Substitutions in a minibinder against a cyanobacterial phosphatase

Target, a phosphatase from Cyanophyceae (possibly a single domain): MTQIKDFLQISDSISTAGQPTTREFLAIKDSGHQTVINLALIDSPGALTDESQIVQALGLDYVHIPVQWEAPRPQDALRFFEVMNQHQDETIFIHCAANKRVAAFVFLYRVLCLGDDRALALAALHQIWEPNPVWQRFINAMLQEFYPRKAPSF

Starting binder, 91 residues: MSLEEKKALIAELKRMIQDVLRELGSEENLPIQIRILLVNYKNENHRFAKMANPSKEEAEVLIEVAEFLLEALQKYAQVKRAEEGEKGKNQ

The two are predicted to dock like this:
């Protein structure tokens, strides 16, 4: 498992990585994961055209939330948060091409949804990358809009 | 508040949240801010329910999250009720 591209384990139940190979999905199953979440586009480098079929044939749930590298959206993050909540009693494997999109979304989930310590969550994000300007603006906008939990304006 | 009093408040907040959600209908039509708060609440409530021996501090975290969500839901429900009242007047 730890040999998968850009692997980082976040907790006992949450593992993250870049794009696994076909063979590596067997290792993901054998490690006790129950759901795979893919944030990469279909045309991302190294993407497996038949990934959904491979994962489902192993008996795992598969969720694909394609996140545009140059234009992440709040709706993508919300969908991710809701999927994570739906599977909260499971061991979950989350990947994209190089773990960068995943690391950003997991950071936001930990801070906005789990109430994890922001400095610790940020340290985990920075093990993968220092977000570029597009992704840093997206992260900052999400935190500003939804944290510190101000009453929504309608 | 004692731990038992905090647990009673948690149960009451859960009932009030469920009641407002039933009034509002489908969660997928809620504003994104409320849906994120709802994910936070569901995670905290689930974690608390699995604790064998929760502390007063752990109960207080859930109370704060639940109260914040409930306030947001009630404000949104007031907006929706006002919109339905205006719609009815115009028909």
């Amino acid at each position: 498992m730890t040999q998968i591209k850009d692997f980082l384990q976040i907790s006992d139940s949450i593992s993250t990585a870049g794009q696994p190979t076909t063979r590596e999905f067997l290792a993901i199953k054998d490690s006790g994961h129950q759901t795979v979440i893919n944030l990469a586009l279909i045309d991302s480098p190294g993407a497996l055209t038949d990934e959904s079929q491979i994962v489902q044939a192993l008996g795992l749930d598969y969720v694909h939330i394609p996140v545009q590298w140059e234009a992440p959206r709040p709706q993508d993050a919300l969908r991710f948060f809701e999927v994570m909540n739906q599977h909260q009693d499971e061991t979950i494997f989350i990947h994209c091409a190089a773990n960068k999109r995943v690391a950003a979304f997991v950071f936001l989930y930990r801070v906005l949804c789990l109430g994890d310590d922001r400095a610790l969550a940020l340290a985990a994000l920075h093990q993968i990358w220092e977000p570029n300007p597009v992704w840093q603006r997206f992260i900052n906008a999400m935190l500003q809009e939804f944290y510190p939990r101000k009453a929504p304006s309608f | 508040m004692s731990l038992e009093e905090k647990k009673a408040l948690i149960a009451e907040l859960k009932r009030m949240i469920q009641d407002v959600l039933r009034e509002l209908g489908s969660e997928e039509n809620l504003p994104i801010q409320i849906r994120i708060l709802l994910v936070n609440y569901k995670n905290e409530n689930h974690r608390f329910a699995k604790m064998a021996n929760p502390s007063k501090e752990e109960a207080e975290v859930l109370i704060e999250v639940a109260e914040f969500l409930l306030e947001a839901l009630q404000k949104y429900a007031q907006v929706k009720r006002a919109e339905e009242g205006e719609k009815g007047k115009n028909q």

The site comprised a helical surface of the target, including L78, F81, E82, N85, Y109, C113, L114 and F146, along with loop residues Q88 and D89 and the C-terminal tail from P148 onward. The binder met it mainly through helix 2, with helix 3 reaching the tail. All complexes were modeled, so the structures and binding outcomes here are predictions, not measurements. Each design was made from and compared with the template, the best sequence up to that point, initially the starting binder.

Design 1 was I36A+N40F. Binder I36 had packed against target F81 and F146, while N40 touched C113 and hydrogen-bonded to its backbone. The result was a large predicted loss. The model could not place the binder reliably. Shrinking a hydrophobic anchor and replacing a hydrogen-bonding amide with a bulky ring could each have contributed.

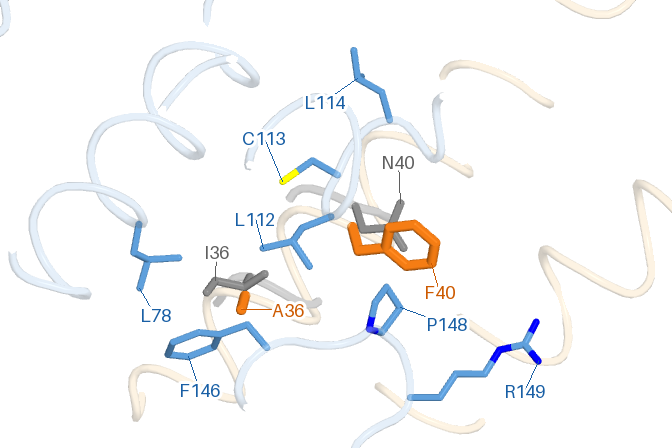
I36A+N40F near target C113, L114 and F146, with old side chains gray, new ones orange and target residues blue. Each close-up shows one of several predicted models, with close polar atoms joined by dashes; the text goes by what most predictions agree on, which may be fewer bonds.

Design 2, N43D, changed a binder residue that hydrogen-bonded to target N85 and Y109 and lay against L114. By the model, it was far less likely to bind. D43 kept those interactions and also packed on N85, so the contacts did not explain the loss. Partly burying a negative charge may have been costly.

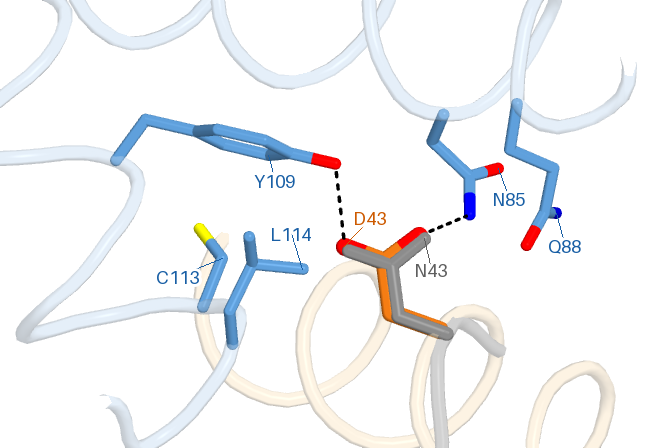
N43D among target N85, Y109 and L114.

Design 3 made F68Q in helix 3, where the phenylalanine had rested on target R149 and K150. This brought a predicted loss. Q68 touched only P148, suggesting that an aromatic ring supported the tail better than a flexible amide.

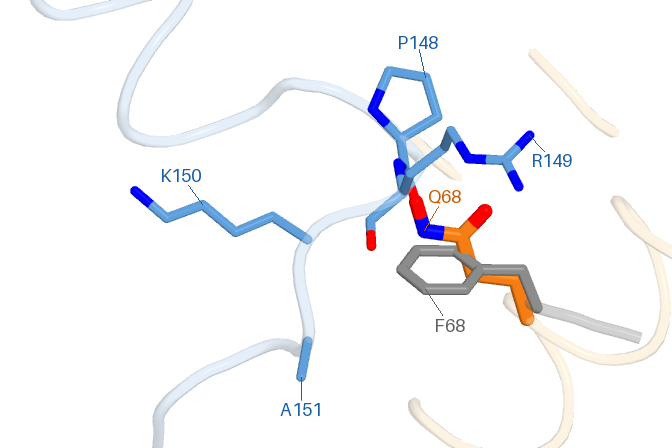
F68Q beside target P148, R149 and K150.

Design 4 combined L37Y+E60Q, at binder positions that had no consistent contact with the target. The pair produced a predicted gain and became the template. Y37 packed against target F146 and P148, binder F68 also reached P148, and Q60 made no lasting contact. The larger ring plausibly extended the nonpolar interface, although neither substitution was tested alone.

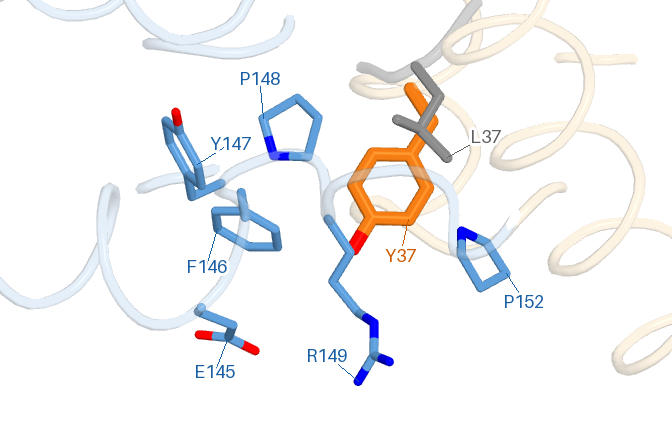
L37Y near target F146 and P148.

Design 5 was N40K+N43Q. In the template, binder N40 held the backbone of target C113, and N43 now showed only packing against L114. The model rated this design less likely to bind. K40 touched C113 and P148 without the backbone hydrogen bond, Q43 packed on N85 and L114 and bonded to Y109, and binder Y37 left F146. The longer side chains may have fitted poorly, but their effects could not be separated.

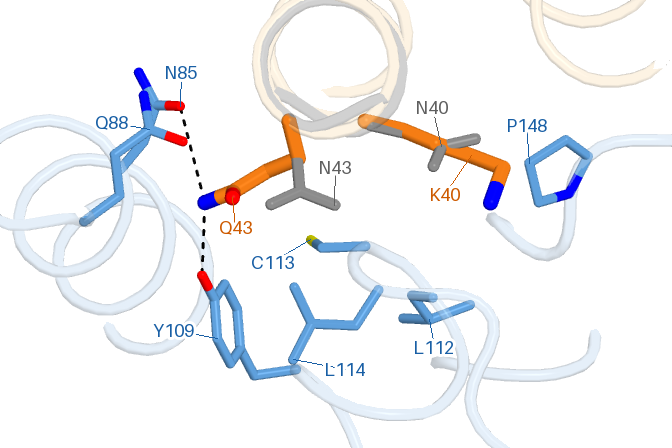
N40K+N43Q near target N85, Y109, C113 and L114.

Design 6, N40E, put an acid in place of the amide bonded to target C113. A predicted loss followed. E40 still touched C113 and formed a salt bridge with R149, while binder Q33 and Y37 gained contacts with the tail. However, the C113 hydrogen bond disappeared, binder I32 lost F146, and F68 lost P148. The new attachments apparently did not make up for the disturbed packing.

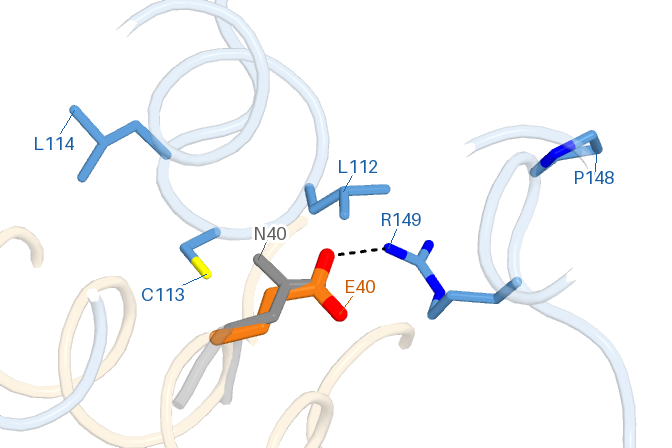
N40E near target C113 and R149.

Design 7 introduced N43M at the binder asparagine lying against target L114. The predicted loss was large. M43 touched N85, Q88 and L114 but made no hydrogen bond. Together with the aspartate and glutamine results, this suggested a position suited to a short, neutral, polar side chain.

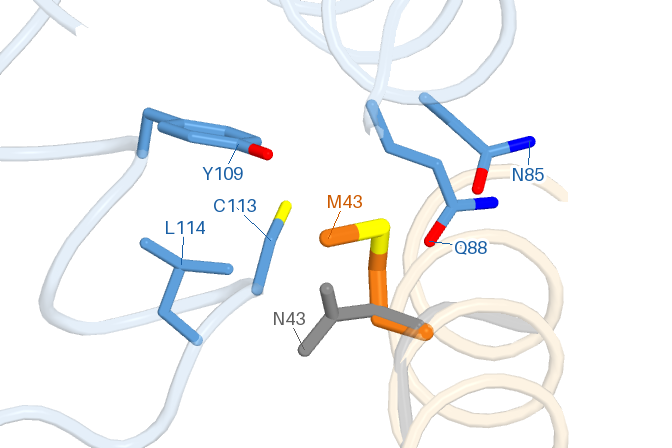
N43M among target N85, Q88 and L114.

Design 8, E44S, shortened a binder residue that only grazed target L114. Predicted binding was essentially unchanged, and the template stayed. S44 had no persistent contact, and binder H46 added packing against D89. The glutamate had probably contributed little.

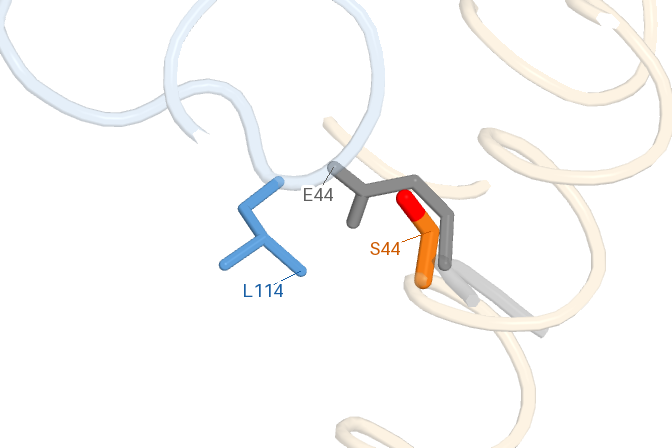
E44S near target L114.

Design 9 reversed a charge with R35E. Binder R35 had lain against target L78 and formed a salt bridge with E82. The design was much less likely to bind, by the model, which found no dependable arrangement for the complex. A favorable charge pair had presumably become a repulsion between acids.

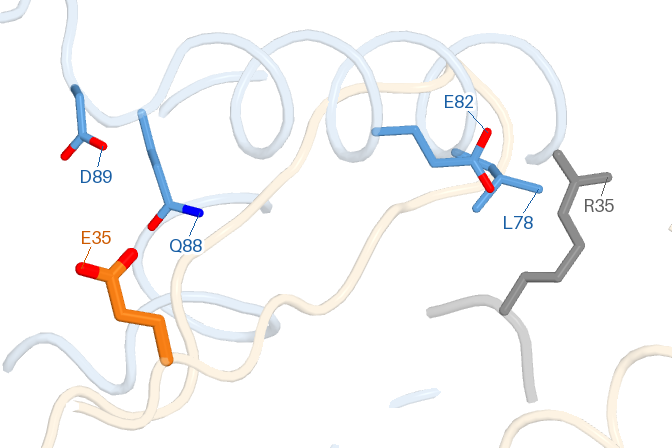
R35E, overlaid on the template's pose, near target L78 and E82.

Design 10 paired H46S+E64P. Binder H46 had packed on target Q88 and hydrogen-bonded to D89, whereas E64 had no regular partner on the target. The outcome was a predicted loss. S46 bonded to Q88 but no longer to D89, and P64 remained out of contact. The shorter reach of serine, a proline disturbing helix 3, or both could have been responsible.

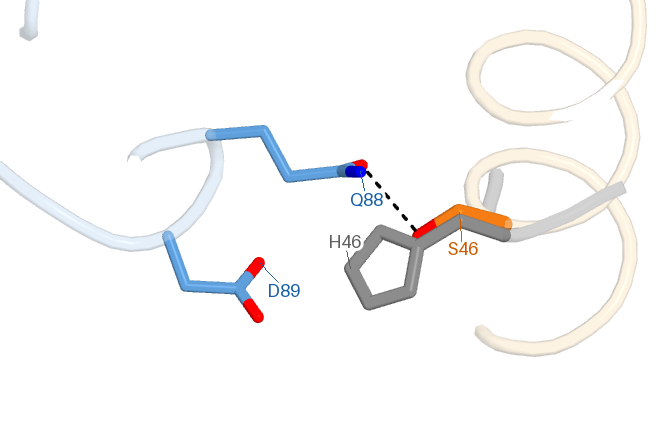
H46S beside target Q88 and D89.

Design 11, E67R, swapped the charge of a helix 3 residue with no sustained target contact. It made no appreciable difference to predicted binding and was not kept. R67 also stayed unengaged, although binder K75 gained a hydrogen bond to the backbone of target P152. Charge seemed to matter little at this peripheral position.

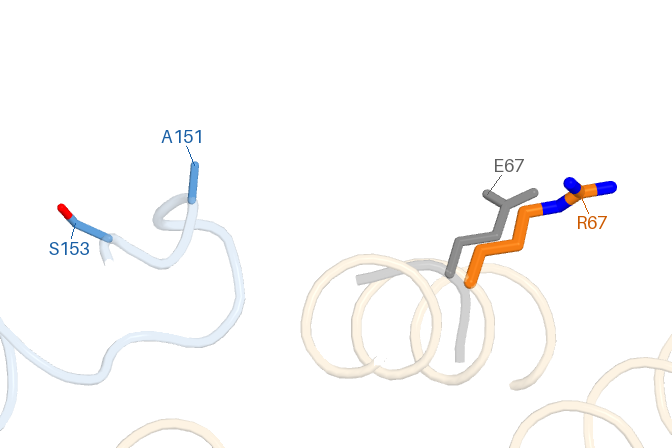
E67R near target A151 and S153.

Design 12 placed K42P in helix 2, where the lysine had leaned on target N85. The model gave a large predicted loss and no trustworthy placement of the binder. Proline lacks the backbone NH needed for helical hydrogen bonding, so it probably distorted the main interface helix.

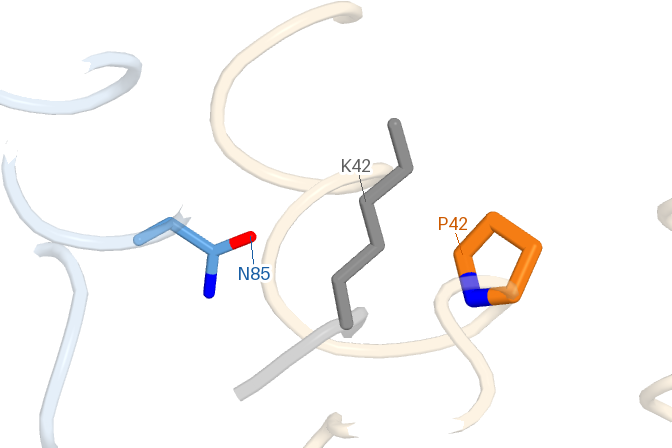
K42P, overlaid on the template's pose, beside target N85.

Design 13 was R35E+E64V, replacing the binder arginine that met target L78 and E82 and a glutamate with no stable contact. It was far less likely to bind, by the model, and its placement was uncertain. R35E alone had done the same, so the charge reversal was probably sufficient. The valine offered no evident rescue.

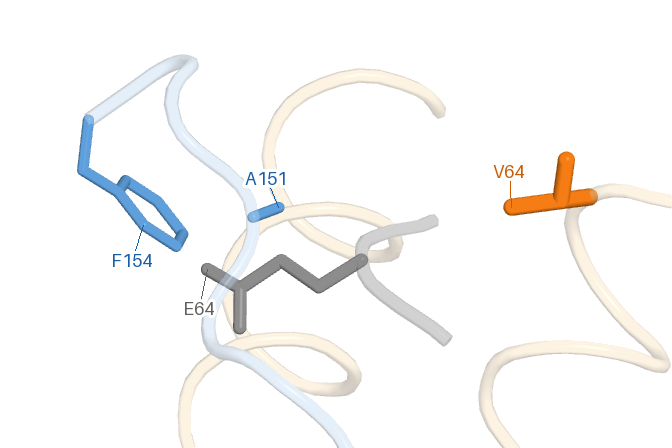
E64V, overlaid on the template's pose, near target A151 and F154.

Design 14, N40R, replaced the binder asparagine that touched target C113 and bonded to its backbone. This yielded a predicted gain, and the design became the template. R40 packed against both C113 and L114, and binder H46 added packing on D89. The C113 hydrogen bond and the contact between binder Y37 and F146 were both lost, so neither appeared essential. Arginine's reach across L114 may have helped, since neither lysine nor glutamate had made that contact. Positive charge alone was an uncertain explanation, because lysine had appeared in a design with a predicted loss, albeit alongside N43Q.

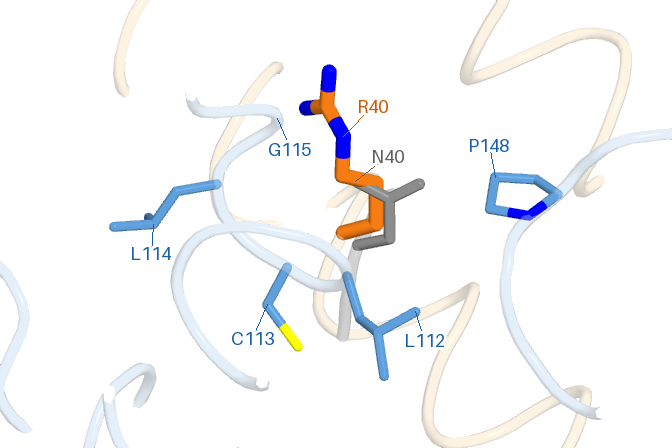
N40R beside target C113 and L114.

Design 15 enlarged a hydrophobic residue with I32W. Binder I32 had nestled among target P74, L78 and F146. A large predicted loss resulted. W32 kept only P74, and binder K42 lost N85, although Y37 regained F146. The indole was probably too bulky for the space that isoleucine had filled.

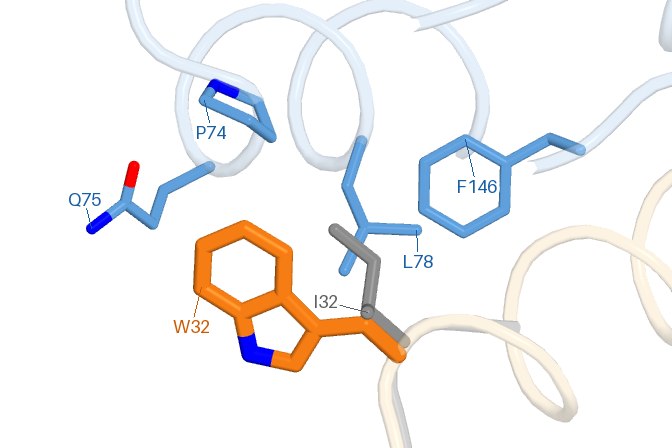
I32W near target P74, L78 and F146.

The best overall was design 14, carrying L37Y+E60Q+N40R. By the model, it was far more likely to bind than the starting binder, and its interface was predicted with confidence.

Final binder: MSLEEKKALIAELKRMIQDVLRELGSEENLPIQIRIYLVRYKNENHRFAKMANPSKEEAQVLIEVAEFLLEALQKYAQVKRAEEGEKGKNQ

In the final complex, binder N43 hydrogen-bonded to target N85, Y109 and the C113 backbone, and R47 bonded to the L114 backbone. The target's tail lay along both helices. Binder Y37 and A72 touched P152, while P31, I34, K75, Y76 and V79 surrounded F154.

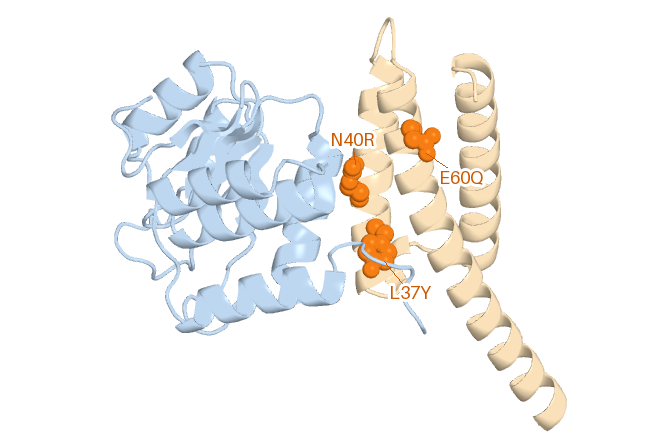
The final complex, with the target pale blue, the binder pale orange and side chains differing from the start as orange spheres.

Overall, the predictions favored an unbroken helix 2 with moderately sized hydrophobic residues at binder positions 32, 36 and 39, covering target L78, F81 and F146. They favored arginine at 35 opposite E82, arginine at 40 over C113 and L114, and asparagine at 43 beside N85 and Y109. Aromatic residues at 68 and probably 37 suited the tail, and H46 and K50 provided partners for D89, though the evidence for H46 came from a paired substitution and K50 was never varied. Positions 44 and 67 tolerated the changes tried. The predictions argued against acids at 35, 40 or 43, longer side chains at 43, tryptophan at 32, and proline within the interface helix.